# Editing a minibinder against UPF0235 protein AUI53_06275

Our target was a bacterial protein, UPF0235 protein AUI53_06275. The site of interest brought together both ends of its chain: the first few residues, the last helix and the tail that follows it.

Here is the target sequence: MLEMQEKNGAVIVGVRVQPRASRNEIAGEWEGALRVRLQVPPVDDRANEALIEFLARILKISRSAVRILSGERSRTKRVELSGVMPQQVVALLVHEA

And here is the starting design, a minibinder of 93 residues: DDARILRLQERIMSRMAILFKHVARTGKPATRAERQAVMAETRRIFRENRVTPAEKQRIKRLLKQFLGIVHARFSNPLLKQLADQLKALTDKL

A model of the two together, with the target as the first chain:
Amino acid sequence: MLEMQEKNGAVIVGVRVQPRASRNEIAGEWEGALRVRLQVPPVDDRANEALIEFLARILKISRSAVRILSGERSRTKRVELSGVMPQQVVALLVHEA
Amino acid sequence: DDARILRLQERIMSRMAILFKHVARTGKPATRAERQAVMAETRRIFRENRVTPAEKQRIKRLLKQFLGIVHARFSNPLLKQLADQLKALTDKL
């Protein structure tokens, strides 16, 4: 079950990044965090930018609405999503086959 | 309070998501028994947490928002059908 916090019109959620994926995708939930696979090398600082761009695209929000609050150099991050409802985040776990 | 409502609706949405994923994986419509199992668990959550009538109506609105998002986001007709079916059942809570 995702562990989310609502604050000031934003949702804060944990994200677990899995690099070296064949495509960018939501890979489910792990220990309260949203699992995200990214087409990036594991040691590339661009992983954070790729995460921001991916989440912004799938949630249909601006890149500036996605902010990494902590874990910038970790695969486990806290991410703030401005103007996003918890319902939108849980809907990401409903993956079309 | 708002944190309590968030936790309860998330439990229910997560249970619904399990059924959506099952339908997506199998390519078969959810059975009546499977849909009723989701609603039975929802009623149990309301009872165990002593959800007030006002909280219940608030949770129902939020669940319908979730189901509307699922319906709009995905192209799979079985997922759209399930979203409509669960929305109708949520109205009866």
């Amino acid at each position: 079950m995702l562990e989310m916090q609502e604050k000031n019109g934003a949702v804060i959620v944990g994200v677990r990044v899995q690099p070296r994926a064949s495509r960018n995708e939501i890979a489910g939930e792990w220990e309260g965090a949203l699992r995200v696979r990214l087409q990036v090398p594991p040691v590339d600082d661009r992983a954070n930018e790729a995460l921001i761009e991916f989440l912004a695209r799938i949630l249909k929000i601006s890149r500036s609405a996605v902010r990494i609050l902590s874990g910038e150099r970790s695969r486990t991050k806290r991410v703030e999503l401005s103007g996003v409802m918890p319902q939108q985040v849980v809907a990401l776990l409903v993956h079309e086959a | 309070d708002d944190a309590r409502i968030l936790r309860l609706q998330e439990r229910i949405m997560s249970r619904m998501a399990i059924l959506f994923k099952h339908v997506a994986r199998t390519g078969k419509p959810a059975t009546r028994a499977e849909r009723q199992a989701v609603m039975a668990e929802t009623r149990r959550i309301f009872r165990e947490n002593r959800v007030t009538p006002a909280e219940k109506q608030r949770i129902k609105r939020l669940l319908k928002q979730f189901l509307g998002i699922v319906h709009a986001r995905f192209s799979n007709p079985l997922l759209k059908q399930l979203a409509d079916q669960l929305k109708a059942l949520t109205d009866k809570l």

Every structure and binding outcome here was computed, and none was measured.

In the starting model, the binder's first helix lay against the target's N-terminus and last helix. Its third helix met that same target helix, and the loop beyond it reached the target's tail. Each variant made one edit to the best design so far, which I'll call the working design.

## Val70Arg

What Val70Arg did to predicted binding, relative to the starting design, was reduce it sharply. Val70, in the binder's third helix, had only grazed target Ala91, yet with arginine the binder could not be placed reliably. Perhaps a long, charged side chain had no room beside that nonpolar surface. Valine stayed.

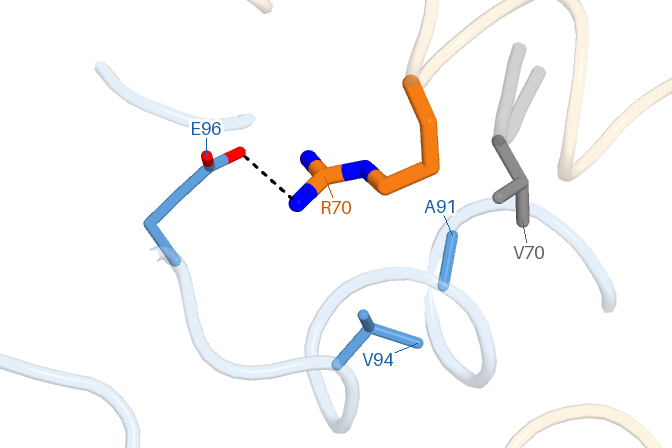
Val70Arg, with the old side chain in gray, the new one in orange, and target Ala91, Val94 and Glu96 in blue. Throughout, dashed lines are the polar contacts of just the one model drawn; some don't hold up in repeat predictions, and the text doesn't count them.

## Met13Gln

Next came Met13Gln, whose predicted binding was far weaker than the working design's. Met13, in the binder's first helix, had rested against target Gln87 and Val90, and with glutamine no dependable arrangement emerged. The two side chains are similar in length, so added polarity was the likely problem. Methionine stayed.

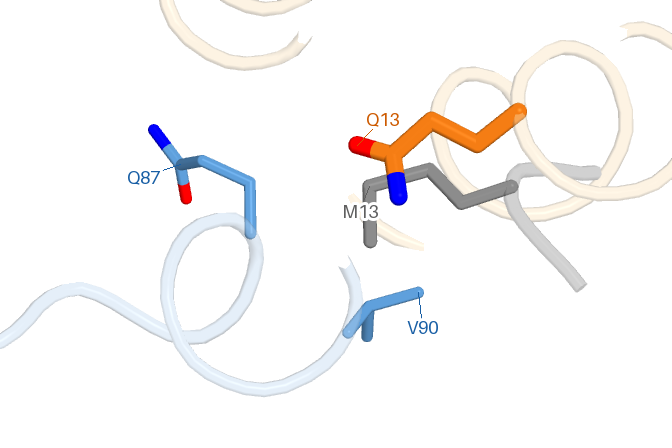
Met13Gln beside target Gln87 and Val90.

## Glu10Tyr

The Glu10Tyr variant was predicted to bind about as tightly as the working design. In the first helix, tyrosine preserved glutamate's contacts with target Met1, Leu2 and Met4, including a hydrogen bond to the Leu2 backbone. It also reached target Val90, while binder Gln9 lost its hydrogen bond to target Gln87. Gain and loss may have cancelled, and the edit was not kept.

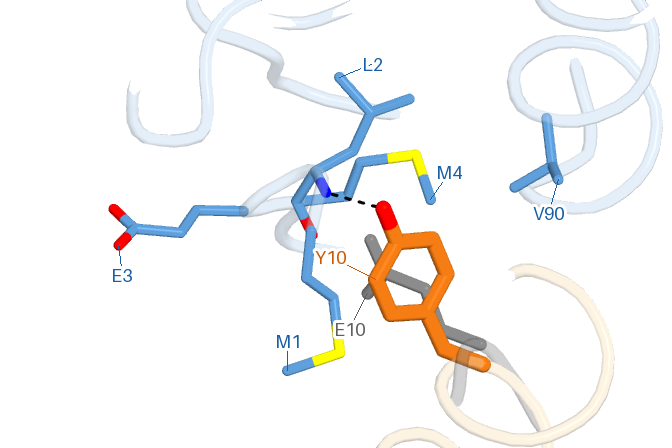
Glu10Tyr with target Met1, Leu2, Met4 and Val90.

## Phe66Leu

In the binder's third helix, Phe66Leu greatly weakened predicted binding. The phenylalanine ring had spanned target Gln87, Val90 and Ala91, whereas leucine left the binder's placement uncertain. Both are hydrophobic, which suggests that the ring's size and flat shape mattered. Phenylalanine remained.

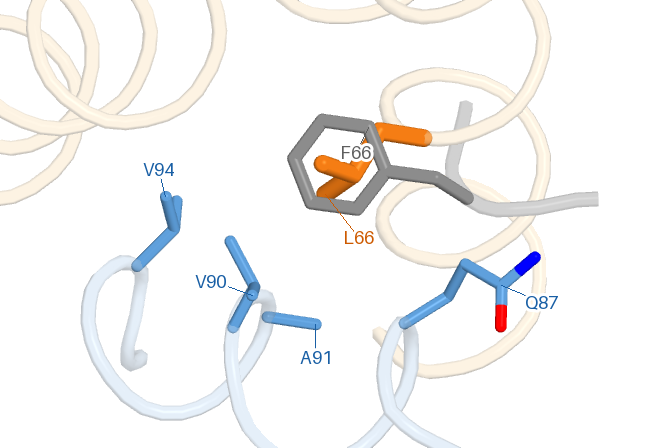
Phe66Leu with target Gln87, Val90, Ala91 and Val94.

## Met13Tyr

It seemed that Met13Tyr, placed in the working design, was highly unfavorable to predicted binding. Where methionine had fitted against target Gln87 and Val90, tyrosine gave no trustworthy complex. A rigid ring with a polar tip probably could not stand in for a flexible, nonpolar chain, and the edit was dropped.

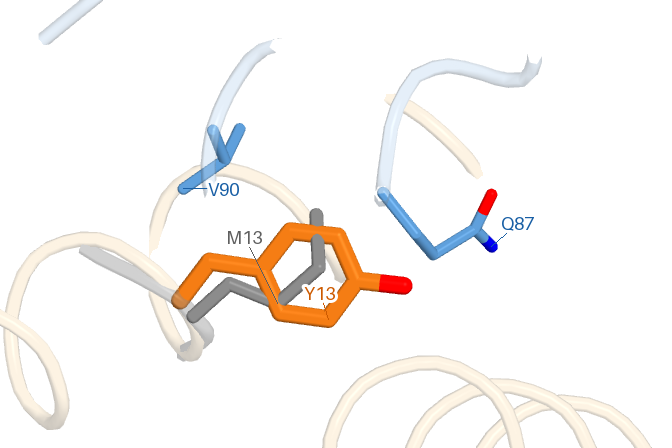
Met13Tyr, laid onto the earlier design's pose, beside target Gln87 and Val90.

## Leu62Val

What Leu62Val did to predicted binding was improve it greatly. In the third helix, leucine had only brushed target Gln87, while the shorter valine settled against it. That glutamine also exchanged a hydrogen bond with binder Gln9 for one with binder Gln65, and binder Ser75 lost a hydrogen bond to target Glu96. A smaller side chain may have let the helix seat better. This variant became the working design.

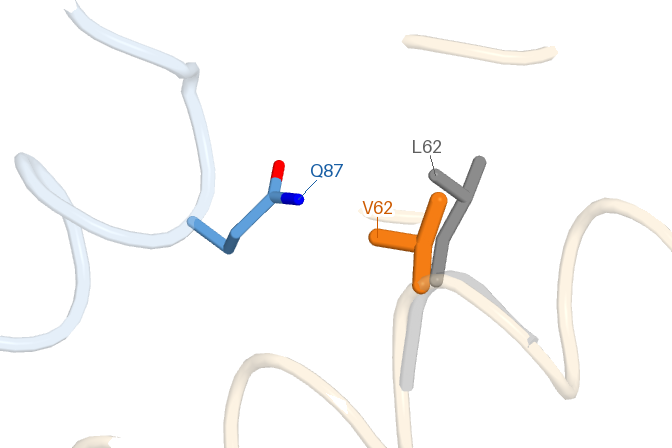
Leu62Val next to target Gln87.

## Arg11Leu

For Arg11Leu, computed binding was on par with the working design's. Both side chains lay against target Met1 from the first helix, and binder Ile69 picked up a contact with target Ala91. The positive charge apparently contributed little here. Arginine stayed.

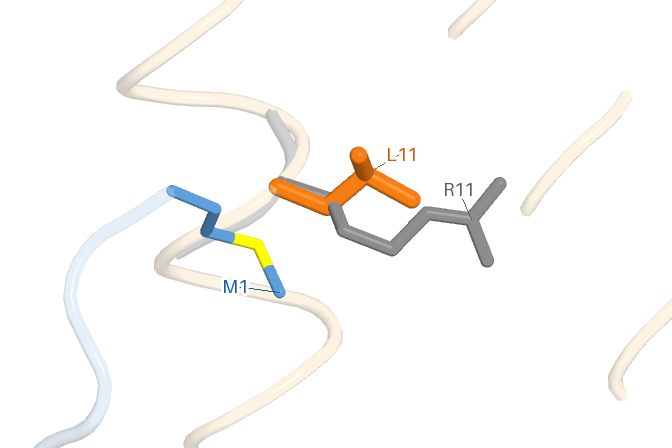
Arg11Leu next to target Met1.

## Phe20Ala

The Phe20Ala variant was expected to bind about as tightly as the working design. Even alanine still met target Val94 from this first-helix position, so the ring seemed dispensable, in contrast to that of binder Phe66. The edit was not carried forward.

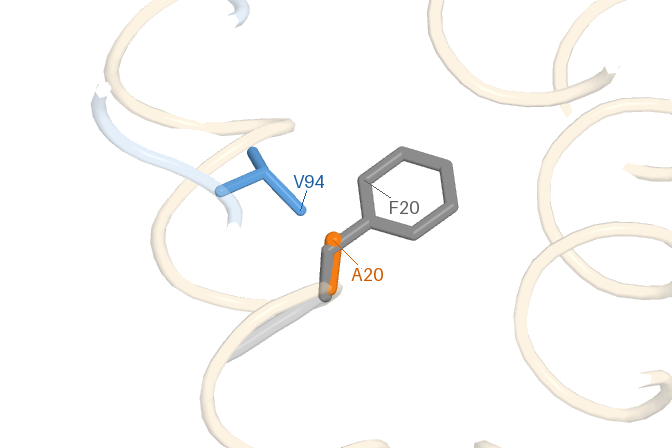
Phe20Ala beside target Val94.

## Arg73Met

In the third helix, Arg73Met weakened predicted binding. In the working design, arginine hydrogen-bonded to the backbone of target Ala91, whereas methionine simply leaned against that residue. Binder Glu10 also lost its packing and hydrogen bond with target Leu2. Either the local or the distant losses could have been responsible, and arginine remained.

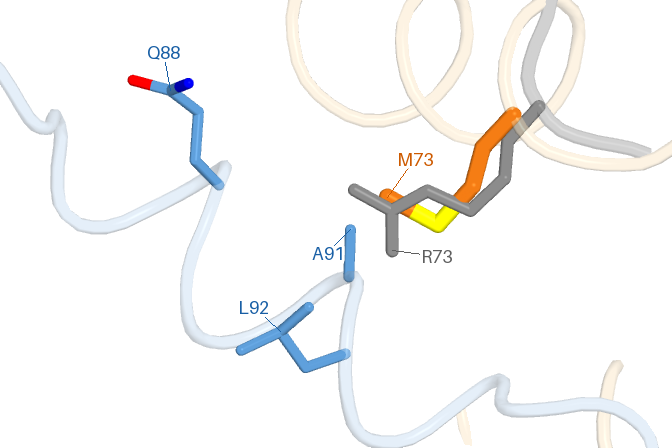
Arg73Met with target Gln88, Ala91 and Leu92.

## Phe74Thr

Phe74Thr seemed inconsequential for predicted binding. From the loop after the third helix, phenylalanine had covered target Val94, His95 and Glu96, while threonine scarcely reached Glu96. Binder Ile69 gained contact with target Ala91, and binder Glu10 let go of target Leu2. The contacts don't explain why those losses cost so little. The working design was unchanged.

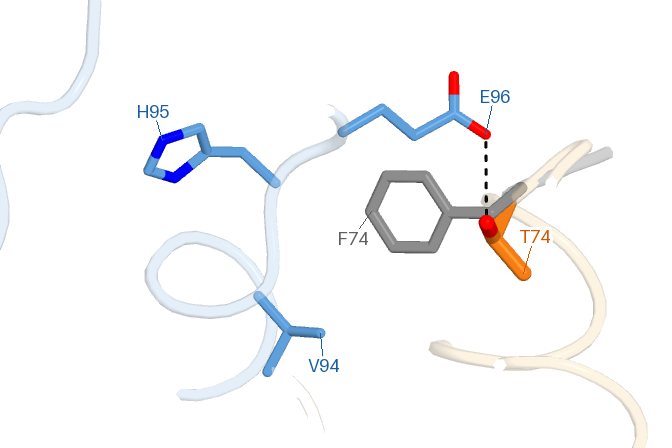
Phe74Thr with target Val94, His95 and Glu96.

## Ala17Val

The effect of Ala17Val on predicted binding was to improve it. Alanine, in the first helix, had hardly reached target Val94. Valine nestled against both Leu93 and Val94 of the target, and binder Ile69 gained contact with target Ala91. The two extra methyl groups plausibly filled a hydrophobic gap. This edit joined Leu62Val in the working design.

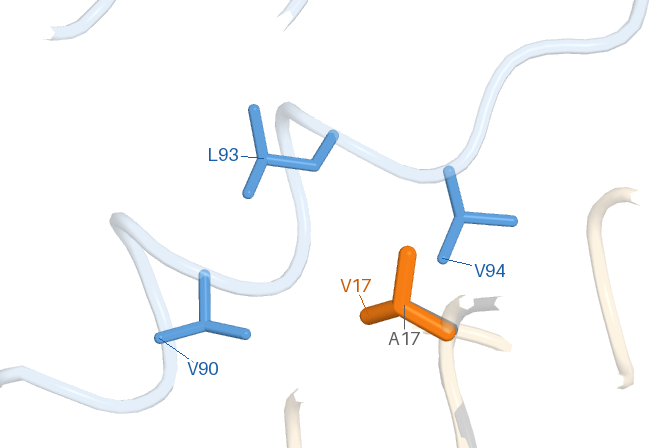
Ala17Val with target Val90, Leu93 and Val94.

## Glu10Ile

We come to Glu10Ile, whose predicted binding was far stronger than the working design's. Glutamate by now lay against target Met1, Leu2 and Met4 without its earlier hydrogen bond, and isoleucine touched the same residues.

So why the difference? The contacts alone don't say, but all three partners are hydrophobic. Tyrosine had also removed the charge, without benefit in an earlier design, so isoleucine's compact, nonpolar shape probably mattered. The edit was carried forward.

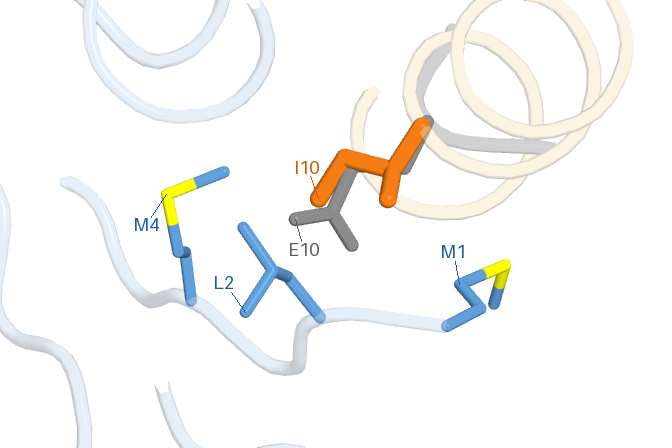
Glu10Ile with target Met1, Leu2 and Met4.

## Arg73Thr

The Arg73Thr complex was modelled as about as tight as the working design's. Arginine now rested on target Leu92, and threonine only skimmed target His95. Binder Lys21 gained a salt bridge with target Glu96, while binder Leu6, Val70 and Phe74 lost contact with target Gln5, Val94 and Glu96, respectively. That bridge may have offered compensation that the methionine variant lacked, though the working design had also changed since then. Arginine stayed.

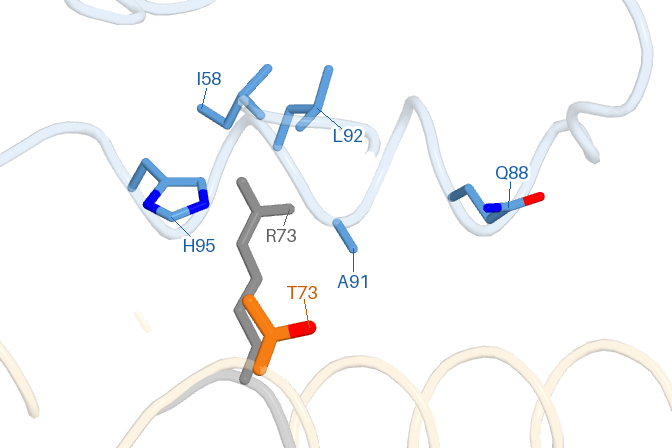
Arg73Thr with target Ala91, Leu92 and His95.

## Val62Ser

Back in the third helix, Val62Ser left predicted binding essentially as it was. Serine replaced valine's packing against target Gln87 with a hydrogen bond, and binder Val70 lost contact with target Val94. Since serine matched valine, and valine had beaten leucine, small size seemed more important here than hydrophobicity. Valine was retained.

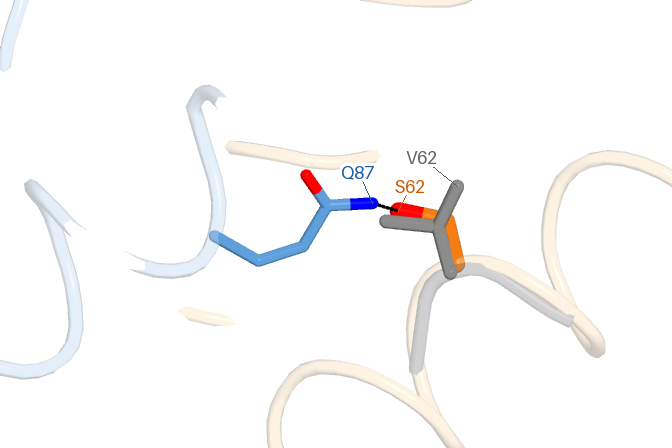
Val62Ser next to target Gln87.

## Val17Arg

Placed in the working design, Val17Arg appeared unfavorable to predicted binding. Arginine kept valine's contacts with target Leu93 and Val94 and added a hydrogen bond to the Leu93 backbone. Binder Phe66 and Leu79 even gained contacts with target Val94 and Glu96, respectively. The cost of holding a charge against a hydrophobic patch may have outweighed all of this, and valine stayed.

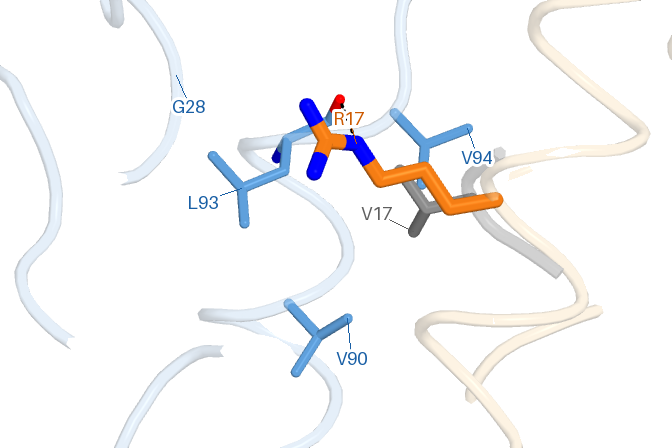
Val17Arg with target Gly28, Val90, Leu93 and Val94.

## Ala24Thr

What Ala24Thr did to predicted binding was essentially nothing. From the first helix, alanine had lightly touched target His95 and Ala97. Threonine hydrogen-bonded to the target's His95 backbone and met Glu96 and Ala97. Chain ends are often mobile and exposed to water, which may have limited the value of these contacts. The edit was set aside.

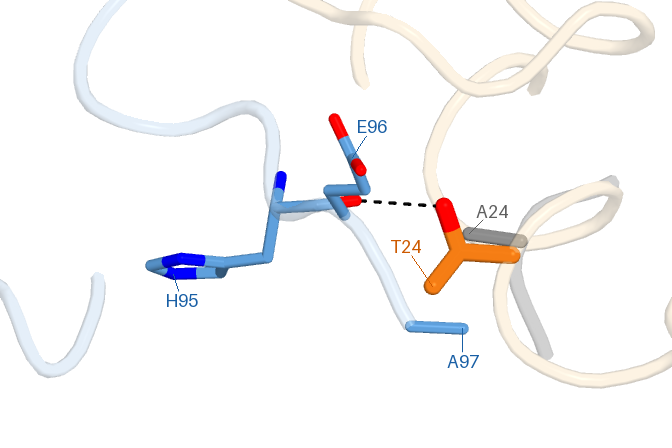
Ala24Thr with target His95, Glu96 and Ala97.

## Phe74Thr, revisited

Phe74Thr was assessed again, now in a binder carrying Val17 and Ile10, and its predicted binding was on par with the working design's. Threonine traded the ring's packing along target Val94, His95 and Glu96 for a hydrogen bond to Glu96. The ring again looked optional, though it stayed in place.

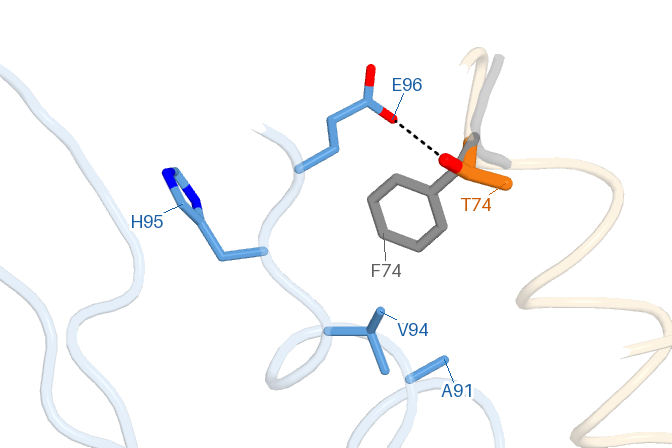
Phe74Thr with target Ala91, Val94, His95 and Glu96.

## Phe74Tyr

The Phe74Tyr variant was predicted to bind roughly as tightly as the working design. Tyrosine stayed against target Val94 and Glu96, lost His95, and hydrogen-bonded to the target backbone at Ala91 and Val94. Binder Val70 also gained contact with target Ala91. The new hydrogen bonds may only have replaced those with water, and the edit was not kept.

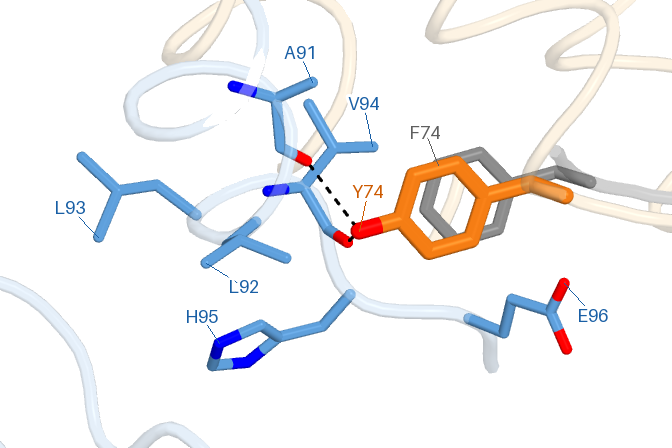
Phe74Tyr alongside the target stretch from Ala91 to Glu96.

## Met13Phe

In the first helix, Met13Phe weakened predicted binding. Phenylalanine met target Gln87 and Val90 just as methionine had, but binder Val62 lost its contact with Gln87. The stiff ring may have propped the surfaces apart. Taken with glutamine and tyrosine, this suggested a need for both flexibility and nonpolar character. Methionine stayed.

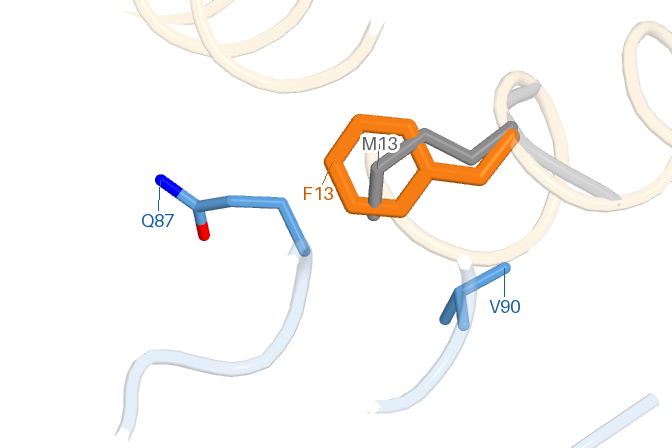
Met13Phe beside target Gln87 and Val90.

## The design with Glu10Ile, Ala17Val and Leu62Val

The best design overall carried Glu10Ile, Ala17Val and Leu62Val. Its predicted binding was far better than the starting design's, and its interface was modelled with confidence.

Here is its sequence: DDARILRLQIRIMSRMVILFKHVARTGKPATRAERQAVMAETRRIFRENRVTPAEKQRIKRVLKQFLGIVHARFSNPLLKQLADQLKALTDKL

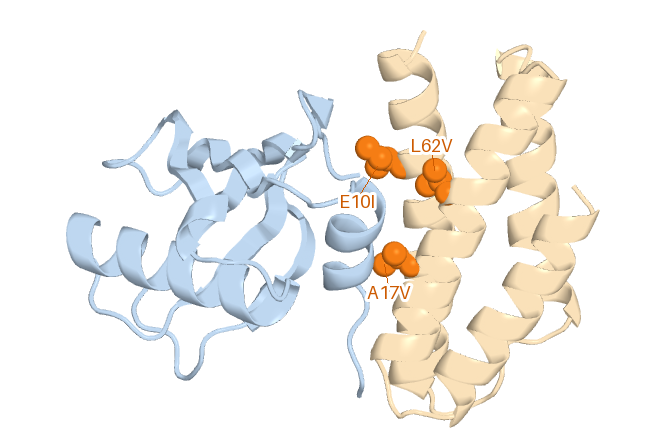
The whole final complex, with the target in pale blue, the binder in pale orange and the side chains that differ from the start as orange spheres.

So what did this target want from a binder? The predictions favored a closely fitted nonpolar core against its last helix: flexible methionine at binder position 13, phenylalanine at 66 and valine at 70. They rewarded branched hydrophobic residues on either side, with Ile10 against the target's N-terminus and Val17 against target Leu93 and Val94. At binder position 62, facing target Gln87, they preferred something small, either valine or serine.

Binder positions 11, 20, 24 and 74 tolerated the replacements tried, and extra hydrogen bonds to the target's tail brought no clear predicted gain. Position 73 accepted arginine or threonine but fared worse with methionine. Above all, the predictions argued against arginine at binder positions 17 and 70, glutamine or an aromatic ring at 13, and leucine at 62 or 66.